# A minibinder for heat shock protein 70

Heat shock protein 70 is an ATP-dependent chaperone that helps other proteins fold. The site considered here is a group of β-strands flanked by a helix.

Target segment: MTKTSKSPAIGIDLGTTYSCVGVFQHGKVEIIANDQGNRTTPSYVAFTDTERLVGDPAKNQAALNPSNTVFDAKRLIGRKFNDPTVQSDMKHWPFKVAQVDGRPKIKAEYKGEQRMFAPEEISSMVLTKMKETAEAYLGQSVREAVITVPAYFNDAQ

Starting binder, 67 residues: GIYYIVRFEGEKVVVLGRIEVEFDDPNLTQEEVALKVEEKAVEFLKKIGYKEDEIPRFIAALRNPDQ

The binder's first strand pairs with the target backbone from R143 to V149, while its second helix lies across target A9, I10, F24, V29 and V146. All structures here are modelled, and every effect on binding is computed from them rather than measured. Each step alters the parent sequence, meaning the best binder so far.

## Helix 2 and the paired strand

Q: What does P65L do near the end of binder helix 2?

A: It is predicted to strengthen binding. Proline only grazes target T148, whereas leucine rests against target G11, I12, D13, V146 and T148. A larger nonpolar side chain probably fills this surface better, and leucine also suits a helix. L65 enters the parent sequence.

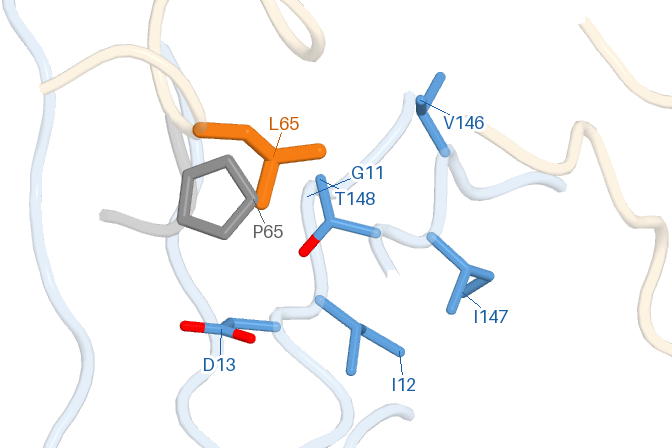
P65L beside target G11, I12, D13, V146 and T148, with the old side chain gray, the new one orange and target residues blue. The close-ups each come from a single predicted structure, whose polar contacts are dashed; a bond that most other predictions lack is treated as absent in the text.

Q: How does V6A/Y50W fare?

A: Predicted affinity is lower. In strand 1, alanine keeps the backbone hydrogen bond to target A145 but loses valine's packing against A145 and I147. In a binder loop, tryptophan loses tyrosine's hydrogen bond to target E144. Either loss could matter, and neither substitution is kept.

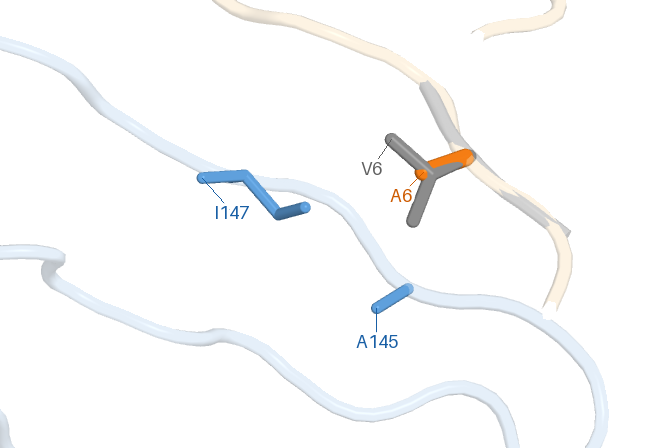
V6A with target A145 and I147.

Q: What follows from F8N/A61K?

A: The pair is predicted to weaken binding greatly and is discarded. Binder F8 normally nestles among target L127, K131 and A145, and binder A61 sits against target A9, I10 and V146. Both largely nonpolar contacts receive polar replacements, a plausible cause, but the variant cannot be placed reliably on the target.

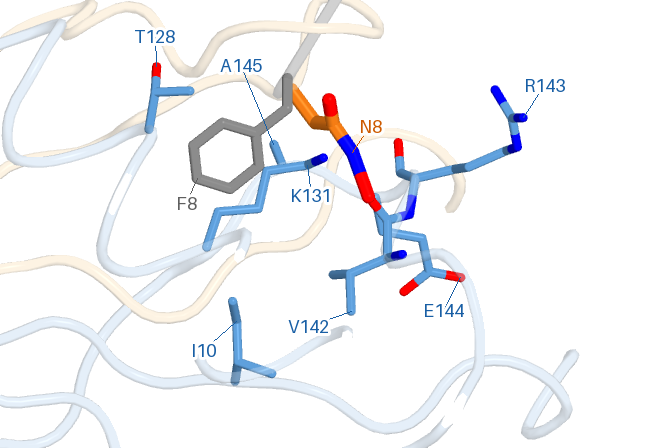
F8N amid target I10, T128, K131, R143 and A145.

## The two helices

Q: What is the effect of V37T/N64M?

A: This step is predicted to be beneficial, and both substitutions are kept. Position 37, in helix 1, has no lasting target contact either way. Methionine in helix 2 gives up asparagine's hydrogen bond to the target G22 backbone, but still covers G22 and V29 and adds G11. Nonpolar coverage may be worth more here, though the pairing leaves the credit uncertain.

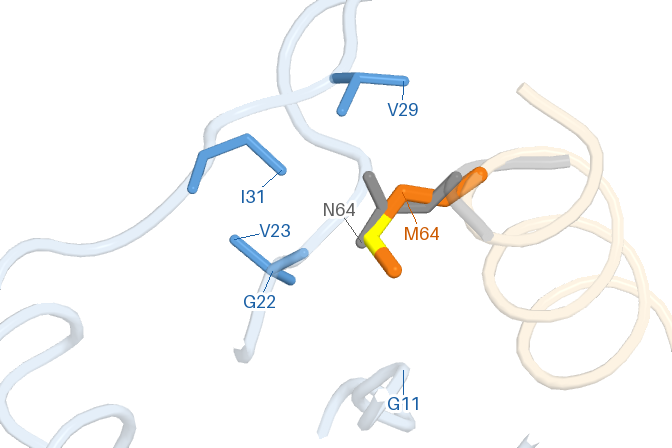
N64M with target G11, G22, V23, V29 and I31.

Q: And F44V, also in helix 1?

A: Predicted affinity is higher, so V44 stays. Neither side chain steadily touches the target, and binder Y4 even loses its packing on target I147. The contacts do not explain the gain.

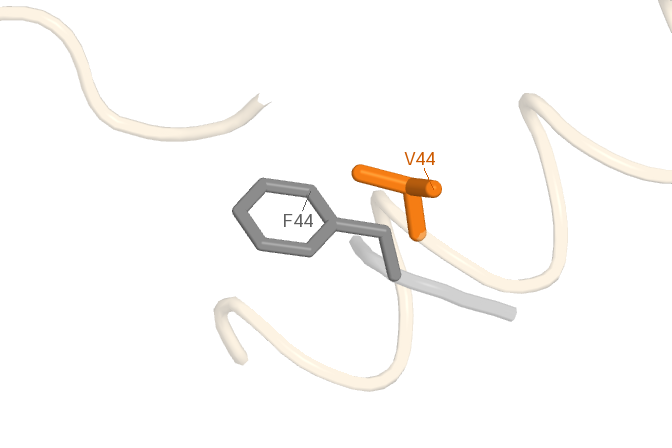
F44V, with no target residue near enough to draw.

Q: How does helix 2 respond to R57L/A61R?

A: The change is predicted to be strongly deleterious and is dropped. Leucine forfeits R57's salt bridge to target E144 and its hydrogen bond to the target S7 backbone. Arginine at 61 keeps target A9 but loses I10 and V146, perhaps because it is too long for alanine's space.

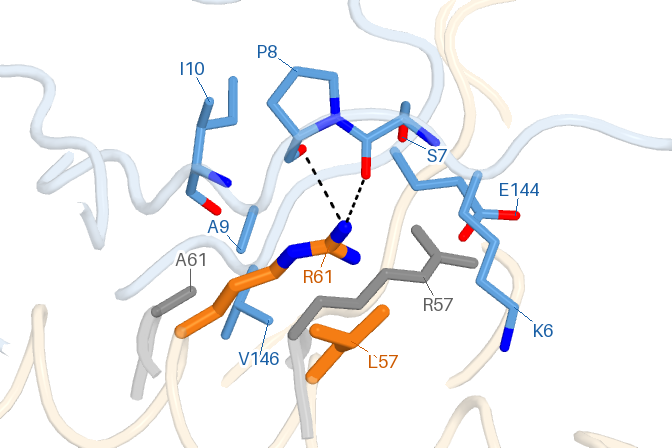
R57L/A61R with target S7, A9, I10, E144 and V146.

## Strand 1 and the face of helix 2

Q: What about R7Y/A61R?

A: Predicted affinity is much lower, and the parent sequence stands. Tyrosine lies against target R143 and E144, which R7 only brushes. R61 gains a salt bridge to target D13 and a hydrogen bond to T148, but leaves A9 and I10, while binder M64 and L65 lose some packing. New polar bonds apparently need not compensate for a disturbed fit.

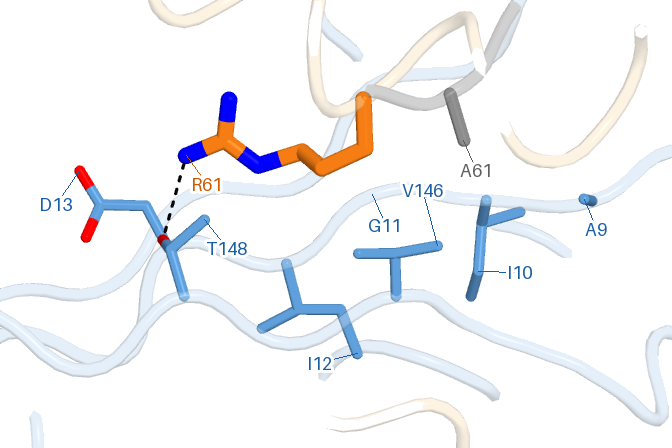
A61R with target A9, I10, D13, V146 and T148.

Q: Where does F8E/Q67I lead?

A: It is predicted to weaken binding sharply and is set aside. Glutamate puts a charge where the F8 ring meets target L127 and A145, and isoleucine replaces the terminal glutamine that touches target V29. Losing the ring is a likely cause, but the modelled placement is too uncertain to describe new contacts.

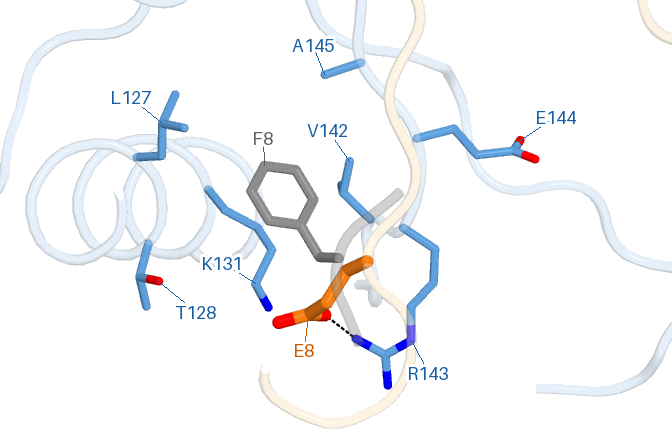
F8E among target L127, T128, K131, R143 and A145.

Q: What comes of Y3R/Q67S?

A: The pair is predicted to be neutral and is not adopted. Arginine in strand 1 trades tyrosine's packing on target V146 for a hydrogen bond to T148, and serine scarcely reaches target V29. These positions may be tolerant, or the effects may cancel.

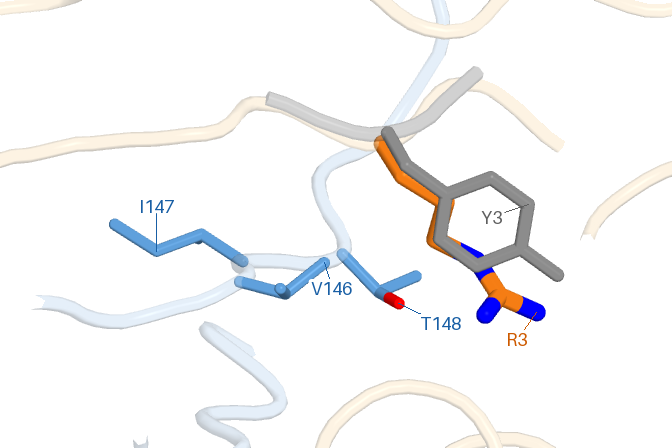
Y3R with target V146, I147 and T148.

Q: How does E54K/A61R fare in helix 2?

A: Predicted affinity falls steeply, so neither is retained. Lysine loses E54's contact with target K6, whose charge it now shares. The binder shifts, R61 meets target F24 instead of A9, I10 and V146, and binder R57 loses its salt bridge to target E144. Every long, positive residue tried at 61 accompanies a large predicted loss, suggesting a need for a small one, although none is tested alone.

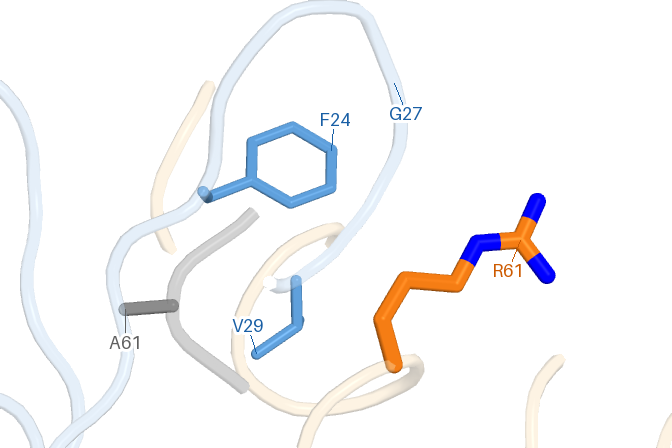
A61R with target F24, G27 and V29, the old binder overlaid on the new pose.

Q: What happens with F8L/L65Y?

A: The step is predicted to be deleterious and is not kept. Leucine at 8 retains target K131 and A145 but no longer reaches L127. Tyrosine at 65 hydrogen-bonds to the backbone of target I12 and V146, yet loses leucine's packing on V146 and I147. Poorer nonpolar fit at either place could be responsible.

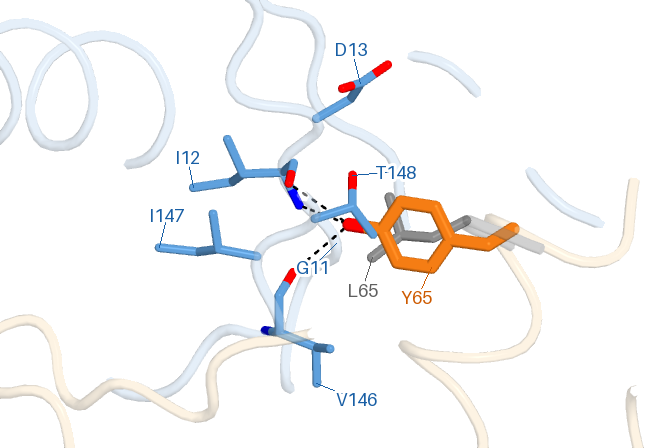
L65Y with target G11, I12, D13, V146, I147 and T148.

Q: And with R7E/M64H?

A: Predicted affinity is lower, leaving the parent sequence unchanged. Glutamate forms a salt bridge with target R143 but sits near the like-charged E144. Histidine keeps methionine's partners, adds target I31 and hydrogen-bonds to the G22 backbone. Charge repulsion or burial of a polar ring may outweigh these gains.

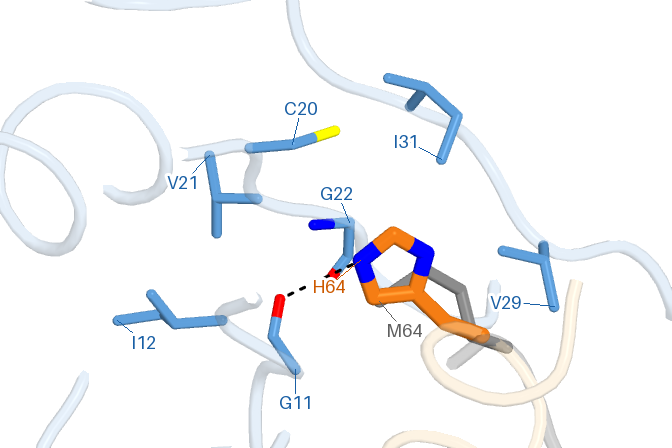
M64H with target G11, G22, V29 and I31.

Q: What does M64N/L65P do?

A: This return to the starting residues is predicted to weaken binding and is rejected. Asparagine hardly touches target V29, and proline rests on V29 instead of leucine's broad patch around G11 and V146. That fits a preference for substantial nonpolar side chains at this end of the helix.

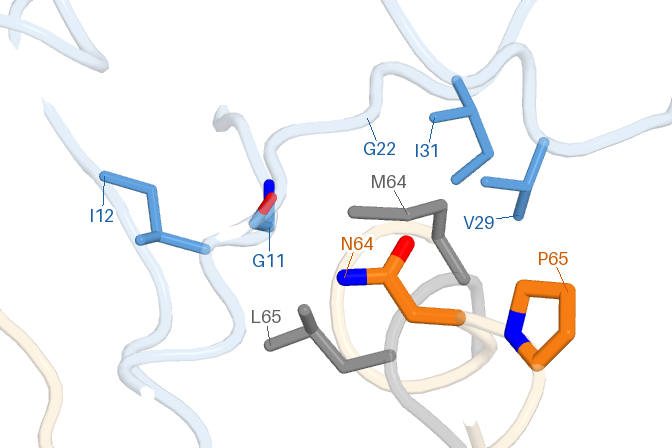
M64N/L65P with target G11, I12, G22, V29 and I31, the old binder overlaid on the new pose.

Q: What does R7W do alone?

A: It is predicted to be neutral, so R7 remains. Tryptophan adds packing on target M1, R143 and E144, while binder A61 loses target A9. Since a large aromatic is tolerated here, A61R is the likelier source of the predicted loss in R7Y/A61R.

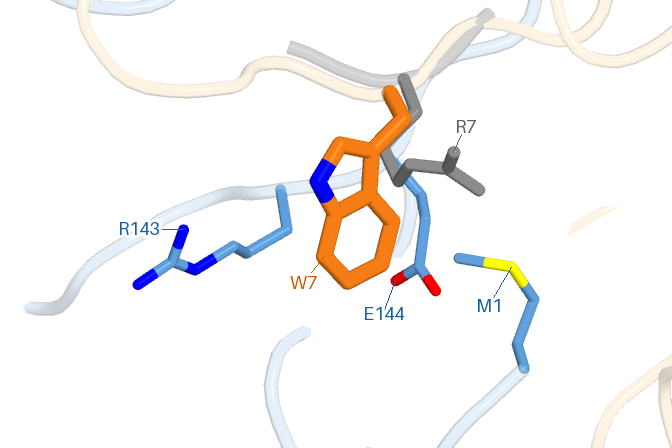
R7W with target M1, R143 and E144.

Q: How does K12E/M64F compare?

A: It is predicted to strengthen binding, and both substitutions join the parent sequence. Position 12, in strand 2, makes no steady target contact before or after. Phenylalanine keeps target G11, G22 and V29 and extends to V21, V23 and I31. A flat, nonpolar ring plausibly suits the surface that glycines leave open, though E12 may also contribute.

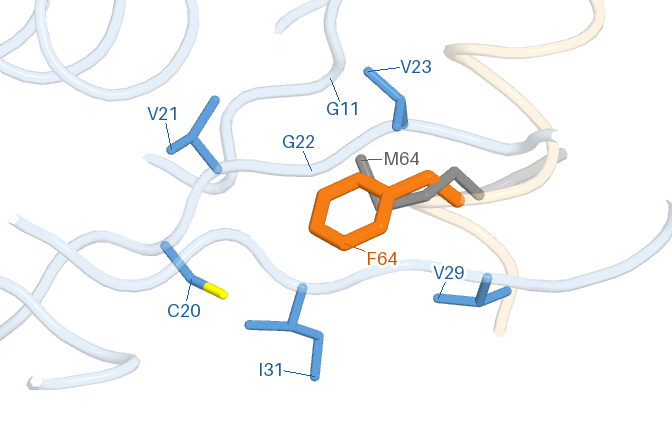
M64F with target G11, V21, G22, V23, V29 and I31.

Q: What about L62R, nearby in helix 2?

A: Predicted affinity is far lower, and L62 stays. Arginine makes more contact with target V146 than leucine does, so lost contact is not the explanation. A charge may be costly beside this nonpolar residue, or leucine may support the binder's own fold.

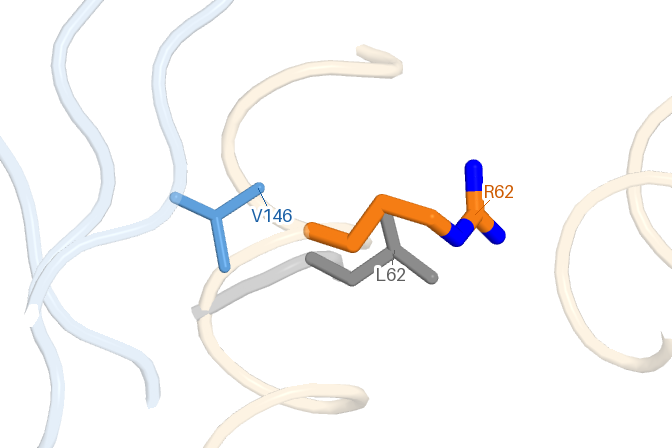
L62R beside target V146.

## The N-terminal end and its surroundings

Q: What is the effect of I2Y/E54D?

A: The pair is predicted to be neutral and is not carried forward. Like isoleucine, tyrosine in the N-terminal loop only skims target I147 to V149, though it also brushes A151. Aspartate forms a salt bridge with target K6, while binder F58 loses target V146.

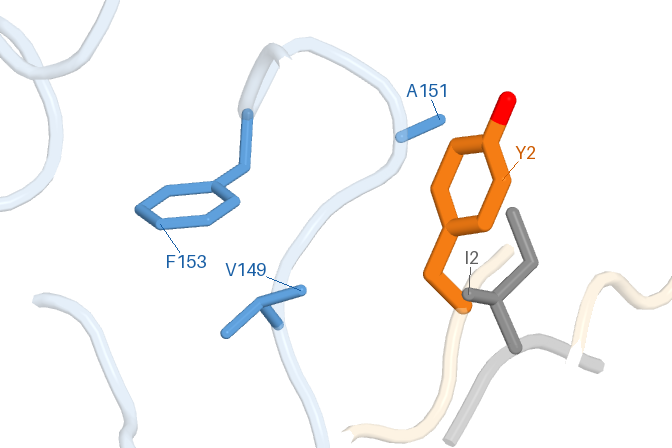
I2Y with target V149, A151 and F153.

Q: How does F8H/D53E fare?

A: It is predicted to be deleterious and is dropped. Histidine keeps target L127, K131 and the backbone bond to R143, but loses A145. Position 53, in helix 2, has no steady target contact either way, so the smaller, more polar ring is the likelier cause.

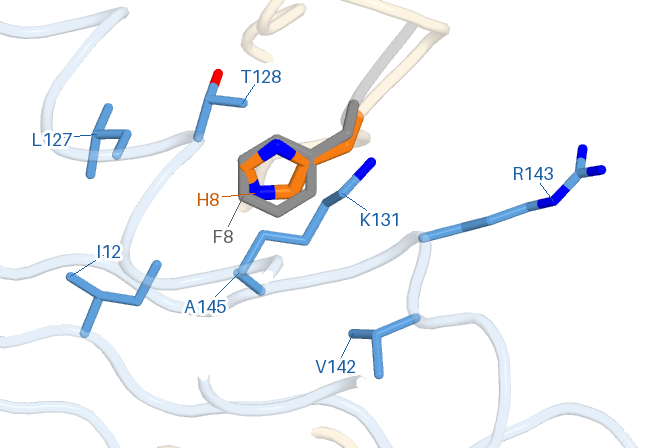
F8H with target L127, K131, R143 and A145.

Q: What does I2P/V33I do?

A: Predicted affinity is higher, and both are kept. Proline skims the same target residues as isoleucine, and position 33 in helix 1 stays clear of the target. Elsewhere, binder Y4 regains target I147 and binder E54 forms a salt bridge with target K6. Any benefit seems indirect and cannot be assigned to either substitution.

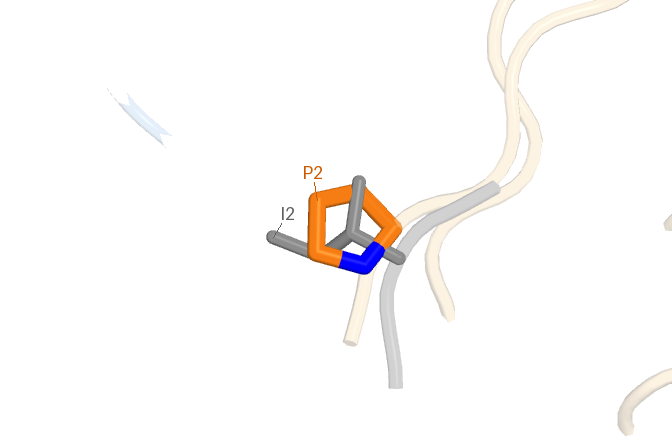
I2P, with no target residue near enough to draw.

## The whole interface

The best design carries I2P/K12E/V33I/V37T/F44V/M64F/P65L, with position 64 having started as asparagine. Its modelled interface is confident, and its predicted affinity is much higher than the starting binder's.

Final binder: GPYYIVRFEGEEVVVLGRIEVEFDDPNLTQEEIALKTEEKAVEVLKKIGYKEDEIPRFIAALRFLDQ

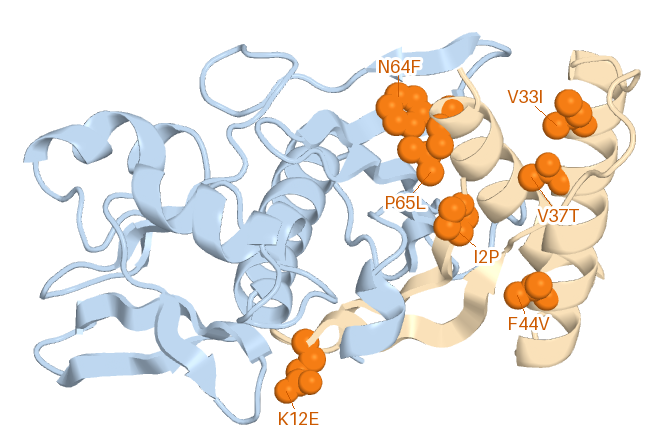
The final complex, with the target pale blue, the binder pale orange and side chains that differ from the start as orange spheres.

The predictions favor a binder strand paired to the target backbone through Y4, V6 and F8, with V6 covering target A145 and I147. At binder position 8 they favor a large nonpolar ring against target L127, K131 and A145: every design with a smaller or more polar replacement loses predicted affinity, though always alongside another substitution.

On helix 2, they favor a small residue at 61, leucine at 62 and 65, and a broad nonpolar side chain at 64 over target G11, G22 and V29. Binder Y50 and R57 supply polar partners for target E144. They disfavor long, positive side chains at 61 and 62, and give little reason to trade close nonpolar packing for extra hydrogen bonds or salt bridges.